# Editing a minibinder against a DUF5082 domain-containing protein from Butyrivibrio

Target sequence: MGRHSEIHELEREIARCEEELRVLDSKERIIRRLQAEIADEVETPVKSYDMTLADGFRGTLESNAEDMKSQIYSETRRAQDHTSEFLSDMARARERIREHIEKCQRRIDHLWAEIEAESRNNAM

Starting binder sequence: MKITKEELEEDYKELIELIKDDKDPKERLKEWLNGEVSVEDVLEEVENYQKQKKEALKDFLKKIKEFK

Predicted starting complex, target first:
């Protein structure tokens, strides 16, 4: 009753953790792709775009345009750093989940050893 | 009739506020670990915000390139 029931609970916990790892792996790939797309499609063009070439930004507007360009780049860089930090935190979360799975497996192994030891004692 | 300078500047301000409205990554993780949301919901929120940011930035850059 007790040991077999606990083993089944641990096996269910491992299955939940393995599903969480699959979700994390899938979503990390998507988020990394989006981060790269923002870098390629936004950051690089903003950094290199000369706003003084736009007809409406000549003269005094050139100063305002450079301020806008600078702020967009700065805030986008900050947001990209936050995404990188989140991805790093995801990696640590995956590591903790793997450690939890190992702990559950060690407990399962220990419970089976106890069951086997009791069976030997009862047989003799 | 095309976007005016004033309308472009207003769109710029809204864009900057969207980019700056980035939830702290540590808080997203804590919500999941505290059981307040599922890991799938946290990750979907992050994915959706990245998509929203990307599209808003691309749309604004297109307006700048077309501004005459």
């Amino acid at each position: 009753m007790g040991r077999h029931s606990e083993i089944h609970e641990l096996e269910r916990e491992i299955a939940r953790c393995e599903e969480e790892l699959r979700v994390l792996d899938s979503k990390e790939r998507i988020i990394r792709r989006l981060q790269a797309e923002i870098a390629d499609e936004v950051e690089t063009p903003v950094k290199s775009y000369d706003m003084t070439l736009a007809d409406g930004f000549r003269g005094t507007l050139e100063s305002n345009a450079e301020d806008m360009k600078s702020q967009i780049y700065s805030e986008t860089r900050r947001a990209q750093d936050h995404t990188s930090e989140f991805l790093s935190d995801m990696a640590r979360a995956r590591e903790r989940i793997r450690e939890h799975i190992e702990k559950c497996q060690r407990r399962i192994d220990h419970l089976w050893a106890e069951i086997e030891a009791e069976s030997r004692n009862n047989a003799m | 009739m095309k976007i005016t300078k004033e309308e472009l500047e207003e769109d710029y301000k809204e864009l900057i506020e969207l980019i700056k409205d980035d939830k702290d990554p540590k808080e997203r993780l804590k919500e999941w670990l505290n059981g307040e949301v599922s890991v799938e919901d946290v990750l979907e929120e992050v994915e959706n915000y990245q998509k929203q940011k990307k599209e808003a930035l691309k749309d604004f850059l297109k307006k700048i390139k077309e501004f005459k």

Every structure and every effect on binding described here is computed, not measured.

## Y12→I and L43→D

Is the Y12→I, L43→D mutant predicted to weaken or strengthen association with the target? It weakens it greatly, leaving no reliable pose, so the starting design remains the incumbent. Binder Y12, in helix 1, lies against target M68, Q71 and I72. Binder L43, in helix 3, nestles among target V23, L24, K27, F86 and M90. Losing a ring and placing a charge in a greasy pocket could both be costly.

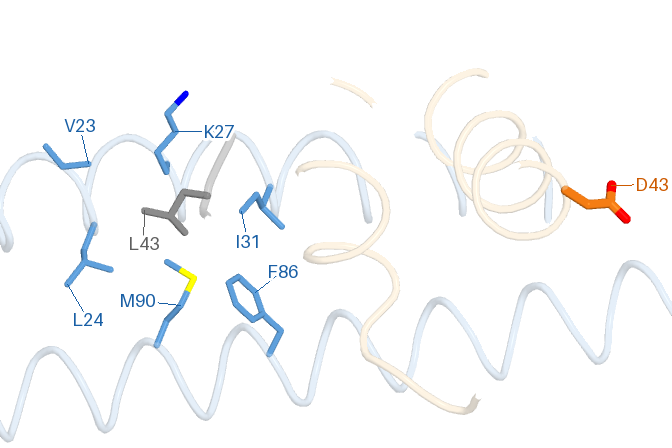
L43→D overlaid on the earlier pose near target L24, F86 and M90, with the old side chain gray, the new one orange and target residues blue. Dashes in these pictures mark polar contacts in a single prediction; only those that persist from model to model count as bonds in the text.

## L15→G and I19→F

Which way does predicted affinity move with L15→G and I19→F? Downward, and the mutant cannot be placed with confidence. In the incumbent's first helix, L15 touches target I72 and I19 touches target E75. Glycine removes a hydrophobic side chain and tends to loosen helices, while phenylalanine may crowd its neighbors.

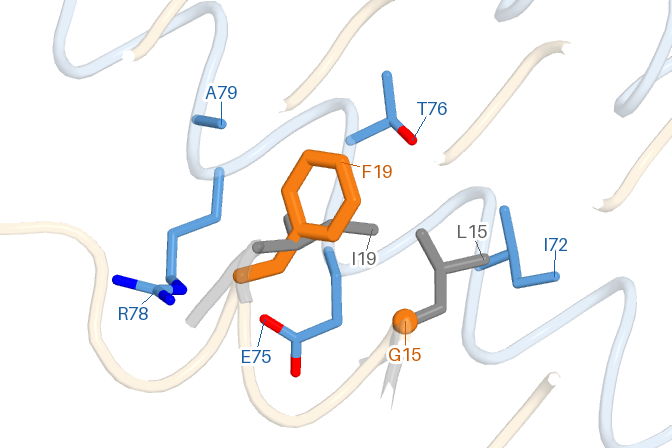
L15→G and I19→F beside target I72, E75 and A79.

## Y12→F and V46→K

Do Y12→F and V46→K improve predicted recognition of the target? Yes, by a wide margin, and this mutant becomes the incumbent. Binder F12 keeps the tyrosine's contacts with target M68, Q71 and I72, so the hydroxyl looks dispensable. In helix 3, K46 retains the valine's contacts with target I31 and F86 and also reaches T83. Lysine's hydrocarbon stem and polar tip may suit that mixed surface, though the credit belongs to the pair.

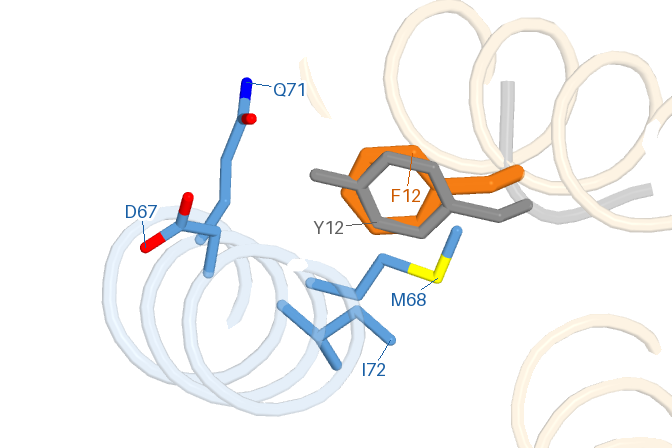
Y12→F against target M68, Q71 and I72.

## F12→A and E47→W

Are F12→A and E47→W worth making? Probably not; binding is predicted to fall steeply. Binder A12 reaches only target M68, losing Q71 and I72. In helix 3, W47 keeps target I30 and adds L34, but gives up the glutamate's salt bridge to target K27. The added hydrophobic contact apparently cannot repay the lost ring and charge pair.

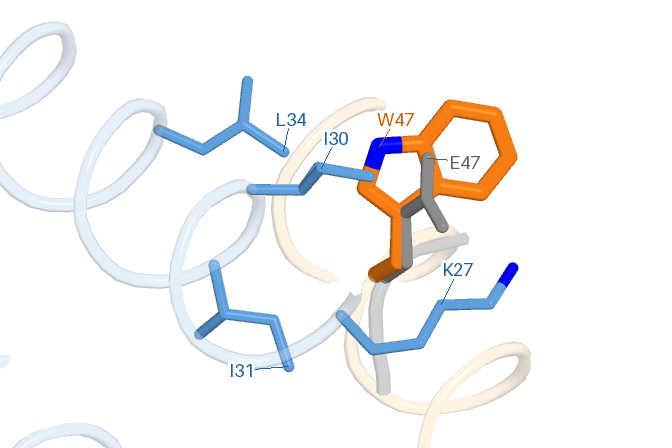
E47→W near target K27, I30 and L34.

## I19→A and Q50→E

Do I19→A and Q50→E weaken or strengthen the modelled association? They weaken it considerably. Binder A19 still touches target E75, although neighboring binder K20 no longer does. In helix 3, E50 preserves the glutamine's contact with target L34 and hydrogen bond to T83. So little changes that the cause is uncertain; thinner packing at 19 and a charge beside a leucine are both candidates.

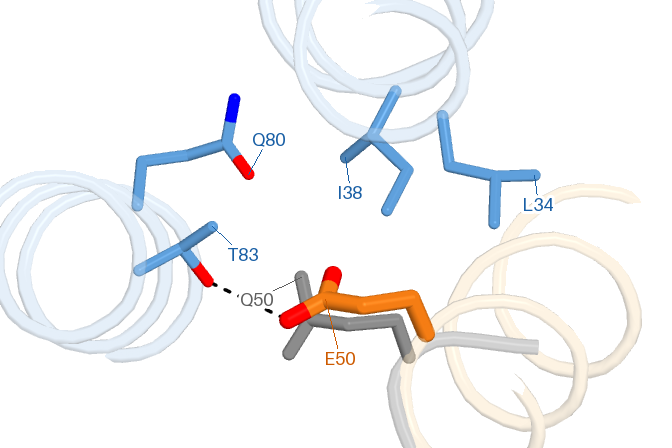
Q50→E near target L34, I38 and T83.

## L61→P and K65→Y

Where does computed affinity go with L61→P and K65→Y? Far downward, with no dependable pose. Late in the incumbent's third helix, L61 rests on the target's V42 and V46, while K65 only grazes target Y49. Proline is the likelier culprit, since it removes the leucine and disrupts helical hydrogen bonding, but the edits are not separated.

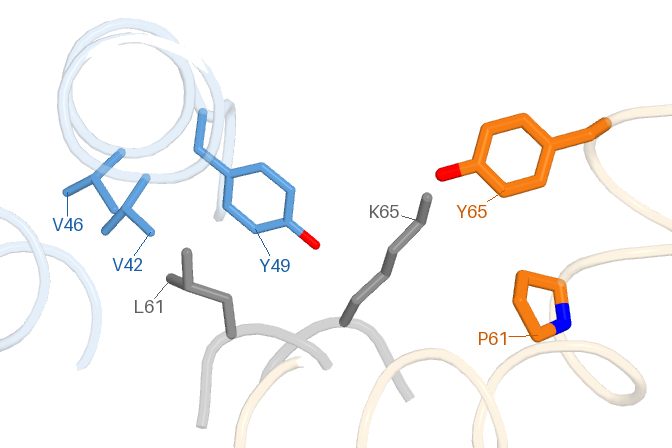
L61→P and K65→Y overlaid on the earlier pose beside target V42, V46 and Y49.

## K65→Q and F67→L

Is recognition expected to improve with K65→Q and F67→L? No, it worsens. Binder Q65 brushes target Y49 much as the lysine does. In the binder's tail, F67 contacts target G56, F57 and L61 and makes a backbone hydrogen bond to G56, whereas L67 merely skims F57 and A65. Binder L8 also loses target F57. The ring plausibly helps seat the tail against this target loop.

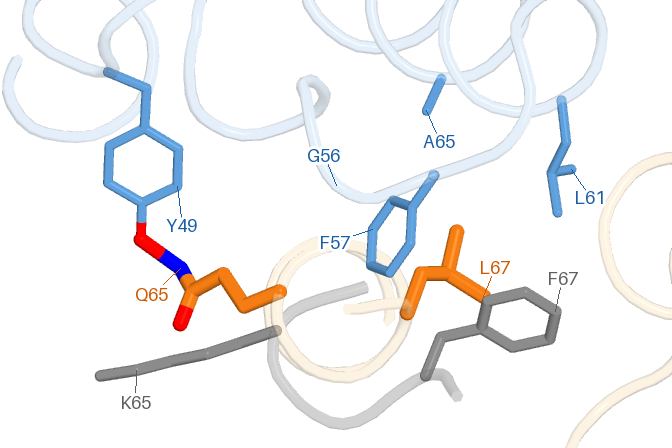
K65→Q and F67→L near target Y49, G56, F57 and L61.

## L43→W and Q50→R

Would L43→W with Q50→R pay off? Probably not; a large loss of binding is predicted, and no trustworthy pose emerges. Both edits enlarge residues on the contact face of binder helix 3. Tryptophan may overfill the leucine's pocket around target L24, F86 and M90, and arginine may fit poorly where glutamine hydrogen-bonds to target T83.

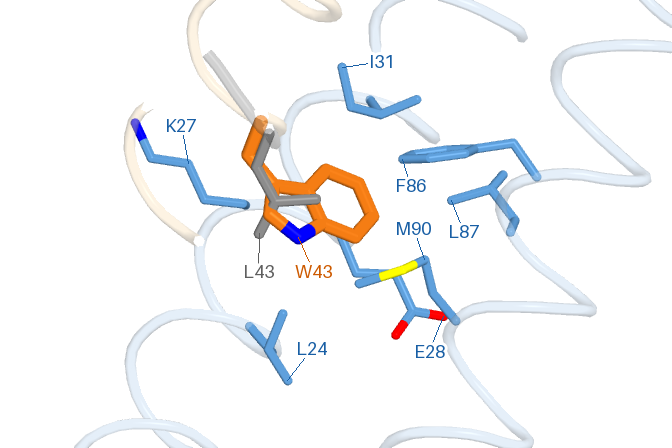
L43→W among target L24, K27, F86 and M90.

## K26→N and L43→W

Does the K26→N, L43→W mutant have a weaker or stronger predicted association? Weaker. In the binder's first loop, N26 trades a salt bridge with target E85 for glancing contact with E85 and D89. Binder W43 leaves target V23 and reaches E28 and I31, while binder E47 loses its salt bridge to target K27. Tryptophan can therefore be accommodated, perhaps at its neighbors' expense, which suggests that Q50→R contributes to the previous mutant's larger loss.

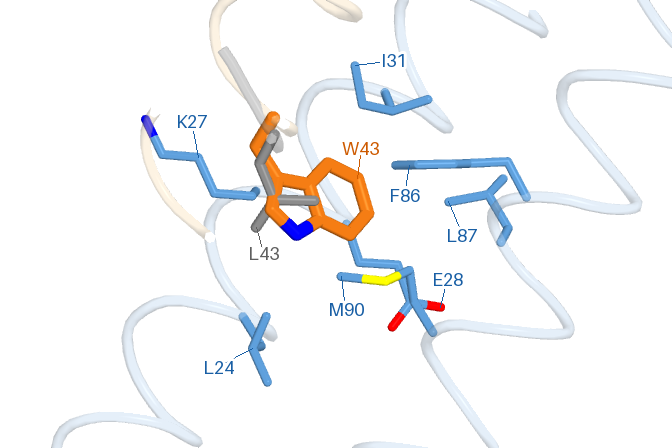
L43→W beside target K27, E28, I31 and F86.

## L33→I and K46→L

In which direction do L33→I and K46→L shift predicted affinity? Sharply downward. In binder helix 2, the leucine's contact with target R96 fades to a graze, and neighboring W32 loses target I97. Binder L46 keeps target I31 and F86 but misses T83, and binder Q50 loses its hydrogen bond to that threonine. Hydrophobic contact alone may be insufficient at 46, or the β-branched isoleucine may unsettle helix 2.

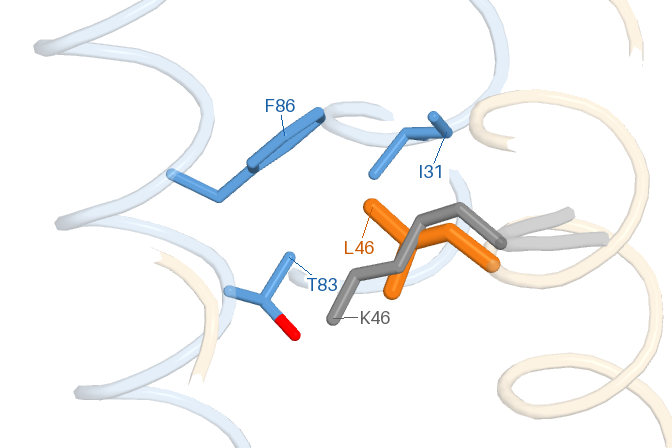
K46→L beside target I31, T83 and F86.

## I64→M and K68→S

Do I64→M and K68→S confer better modelled recognition? Yes, and the mutant takes over as the incumbent. Near the end of binder helix 3, I64 contacts target M51 and F57, whereas M64 lies against target K69. At the binder's terminus, light contact with target D55 and G56 shifts to A54, G56 and F57. A flexible methionine and a small serine may let this end settle more easily, but the contacts offer no clear explanation.

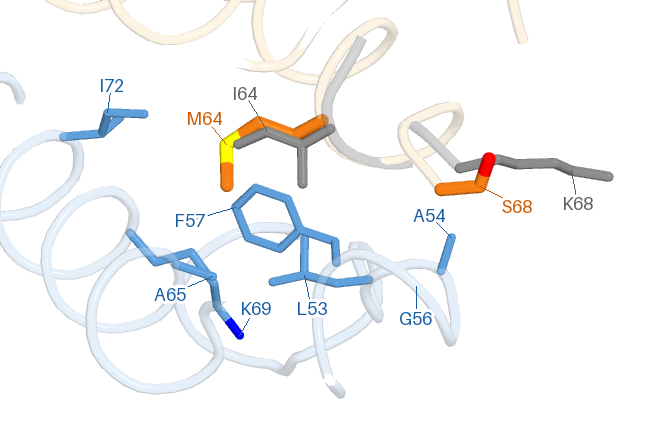
I64→M and K68→S near target A54, G56, F57 and K69.

## P25→I and K53→R

Is there a case for P25→I and K53→R? Probably not; predicted binding drops heavily. In the binder's first loop, I25 leans on target F86, which the proline hardly reaches. In helix 3, R53 keeps the lysine's contact with target A79. However, binder L29 loses target M90 and binder L33 loses target R96. Proline's rigidity may help position helix 2.

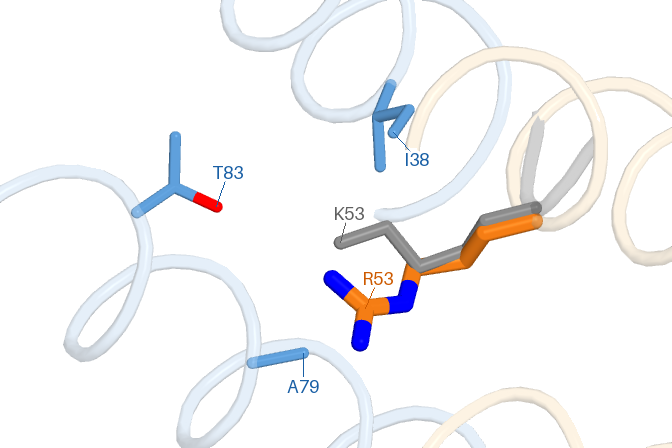
K53→R near target I38, A79 and T83.

## D22→V and P25→I

Do D22→V and P25→I loosen or tighten the predicted association? They loosen it greatly. Binder D22, also in the first loop, has no consistent target contact. V22 gains target H82 and I25 again meets target F86, yet binder K26 loses H82 and binder L29 loses M90. Both mutants carrying I25 suffer these same losses, suggesting that loop shape matters more than added hydrophobic contact.

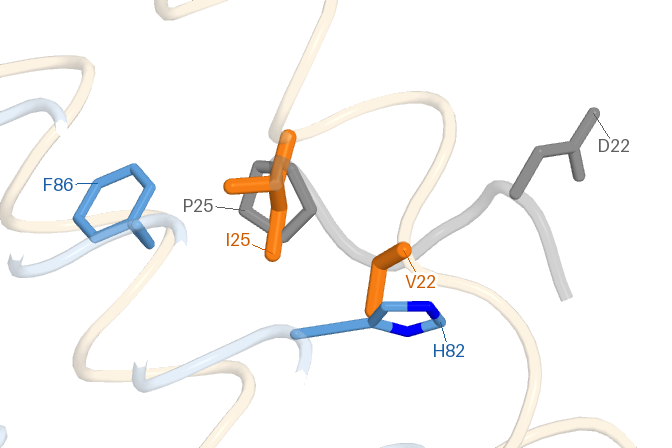
D22→V and P25→I beside target H82 and F86.

## I19→L and D22→V

Which way does expected affinity move with I19→L and D22→V? Downward. Binder L19 touches target E75 as the isoleucine does, and V22, like the aspartate, finds no lasting partner. Binder K26 loses target H82. These small shifts explain little, although aspartate often stabilizes turns and may serve the binder's own fold here.

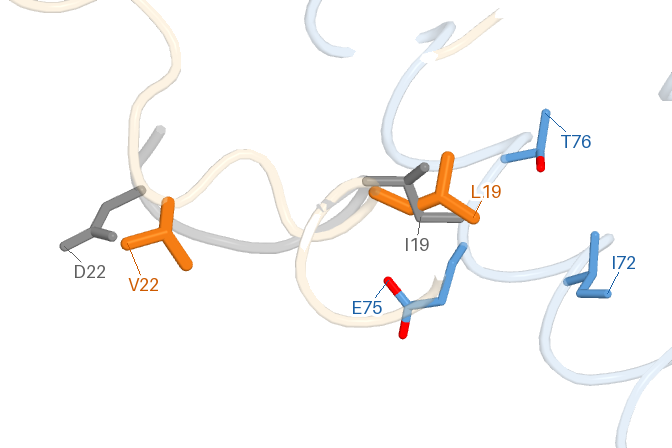
I19→L and D22→V with target I72, E75 and T76.

## V39→I and S68→Q

Do V39→I and S68→Q improve computed recognition? No; it is essentially unaffected, and the incumbent stays. At the start of binder helix 3, I39 keeps the valine's contacts with target E20 and L24. Binder Q68 brushes more of the target loop, including D50, T52 and L53, but only lightly. Both sites seem to tolerate a somewhat larger side chain.

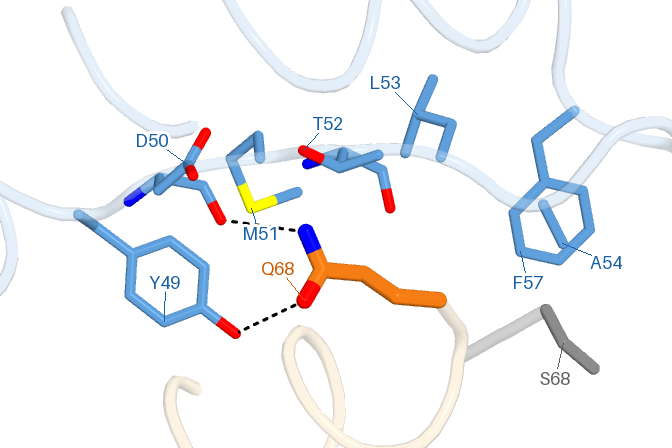
S68→Q near target D50, T52, A54 and F57, with the old binder overlaid on the new pose.

## I19→L and K20→R

Are I19→L and K20→R a good trade? Probably not; binding is predicted to fall. Both helix 1 positions keep contact with target E75, R20 adds a salt bridge to it, and the backbone of L19 hydrogen-bonds to target R78. Meanwhile, binder L29 loses target M90 and binder W32 loses target I97. Exposed polar bonds, which compete with water, may not compensate for lost hydrophobic packing.

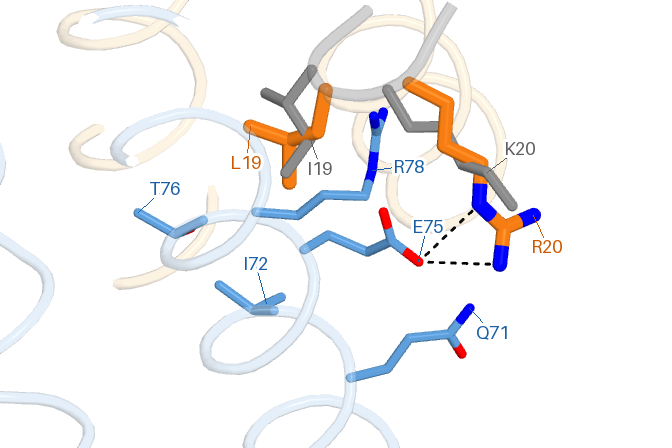
I19→L and K20→R near target E75 and R78.

## L33→I and K46→S

Is the modelled association weaker or stronger with L33→I and K46→S? Much weaker. Binder I33 loses steady contact with target A93 and R96. Binder S46 touches only target F86, apparently too short for I31 and T83. Because L33→I accompanies both replacements of K46, their losses cannot be assigned to the lysine alone.

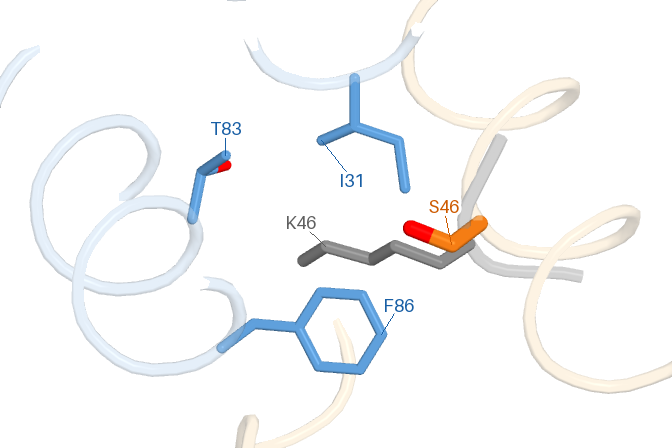
K46→S near target I31, T83 and F86.

## L8→Q and K54→R

Does predicted affinity rise or fall with L8→Q and K54→R? It falls. In binder helix 1, L8 rests on target F57, whereas Q8 contacts M68 instead. In helix 3, R54 keeps the lysine's contact with target I38 and salt bridge to E37, and adds a bridge to E41. That gain may be outweighed by losing the leucine and binder L29's contacts with target F86 and M90.

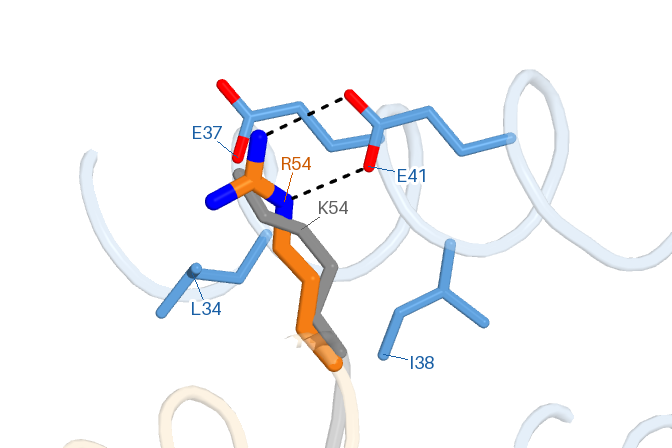
K54→R beside target E37, I38 and E41.

## F12→Q and L43→Q

Do F12→Q and L43→Q confer improved predicted recognition? No, it worsens greatly. Binder Q12 keeps target M68 and hydrogen-bonds to Q71, but loses I72. Binder Q43 retains target L24, K27 and M90 while losing V23 and F86. Polar amides seem poor substitutes on these largely nonpolar patches, even with a new hydrogen bond.

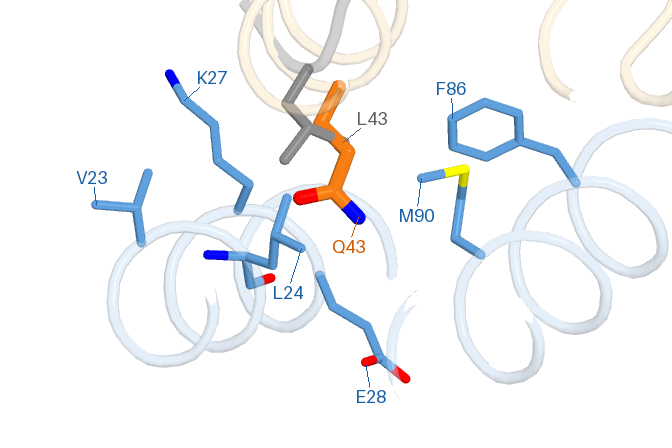
L43→Q among target V23, L24, F86 and M90.

## What this target wants from a binder

The best design carries Y12→F, V46→K, I64→M and K68→S. Its modelled interface is confident, and it is predicted to bind far better than the starting design.

Final binder sequence: MKITKEELEEDFKELIELIKDDKDPKERLKEWLNGEVSVEDVLEEKENYQKQKKEALKDFLKKMKEFS

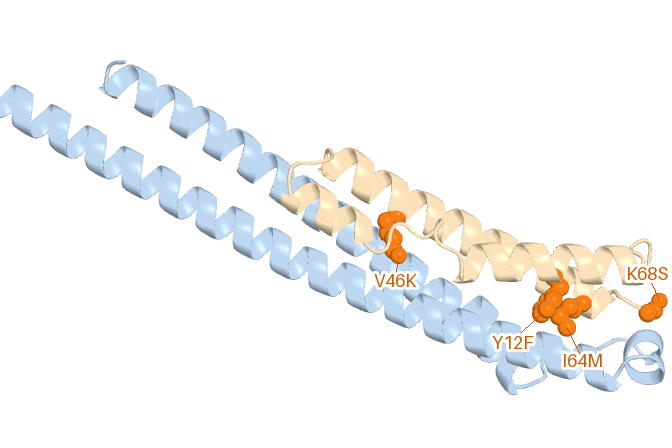
The final complex, with the target pale blue, the binder pale orange and side chains that differ from the start as orange spheres.

Since every edit comes paired with another, preferences at single positions are inferences. The predictions favor an aromatic ring at binder position 12 against target M68 and I72, and leucine at 43 in the pocket around target L24, F86 and M90. Hydrophobic binder residues extend this interface: L8 and F67 on target F57, L15 on I72, L61 on V42 and V46, and L29, W32 and L33 along the target helix from F86 to I97.

Among polar contacts, the predictions favor binder K46 and Q50 beside target T83, E47 paired with target K27, and K54 and K58 facing target E37 and E41. They also favor keeping binder I19, D22 and P25, and pairing M64 with S68, while positions 39 and 68 allow some latitude.

They disfavor small or polar residues at the hydrophobic anchors, tryptophan at 43, glycine or proline within the contact helices, and hydrophobic replacements in the first loop. An extra salt bridge is no assurance of better predicted binding when packing is lost elsewhere.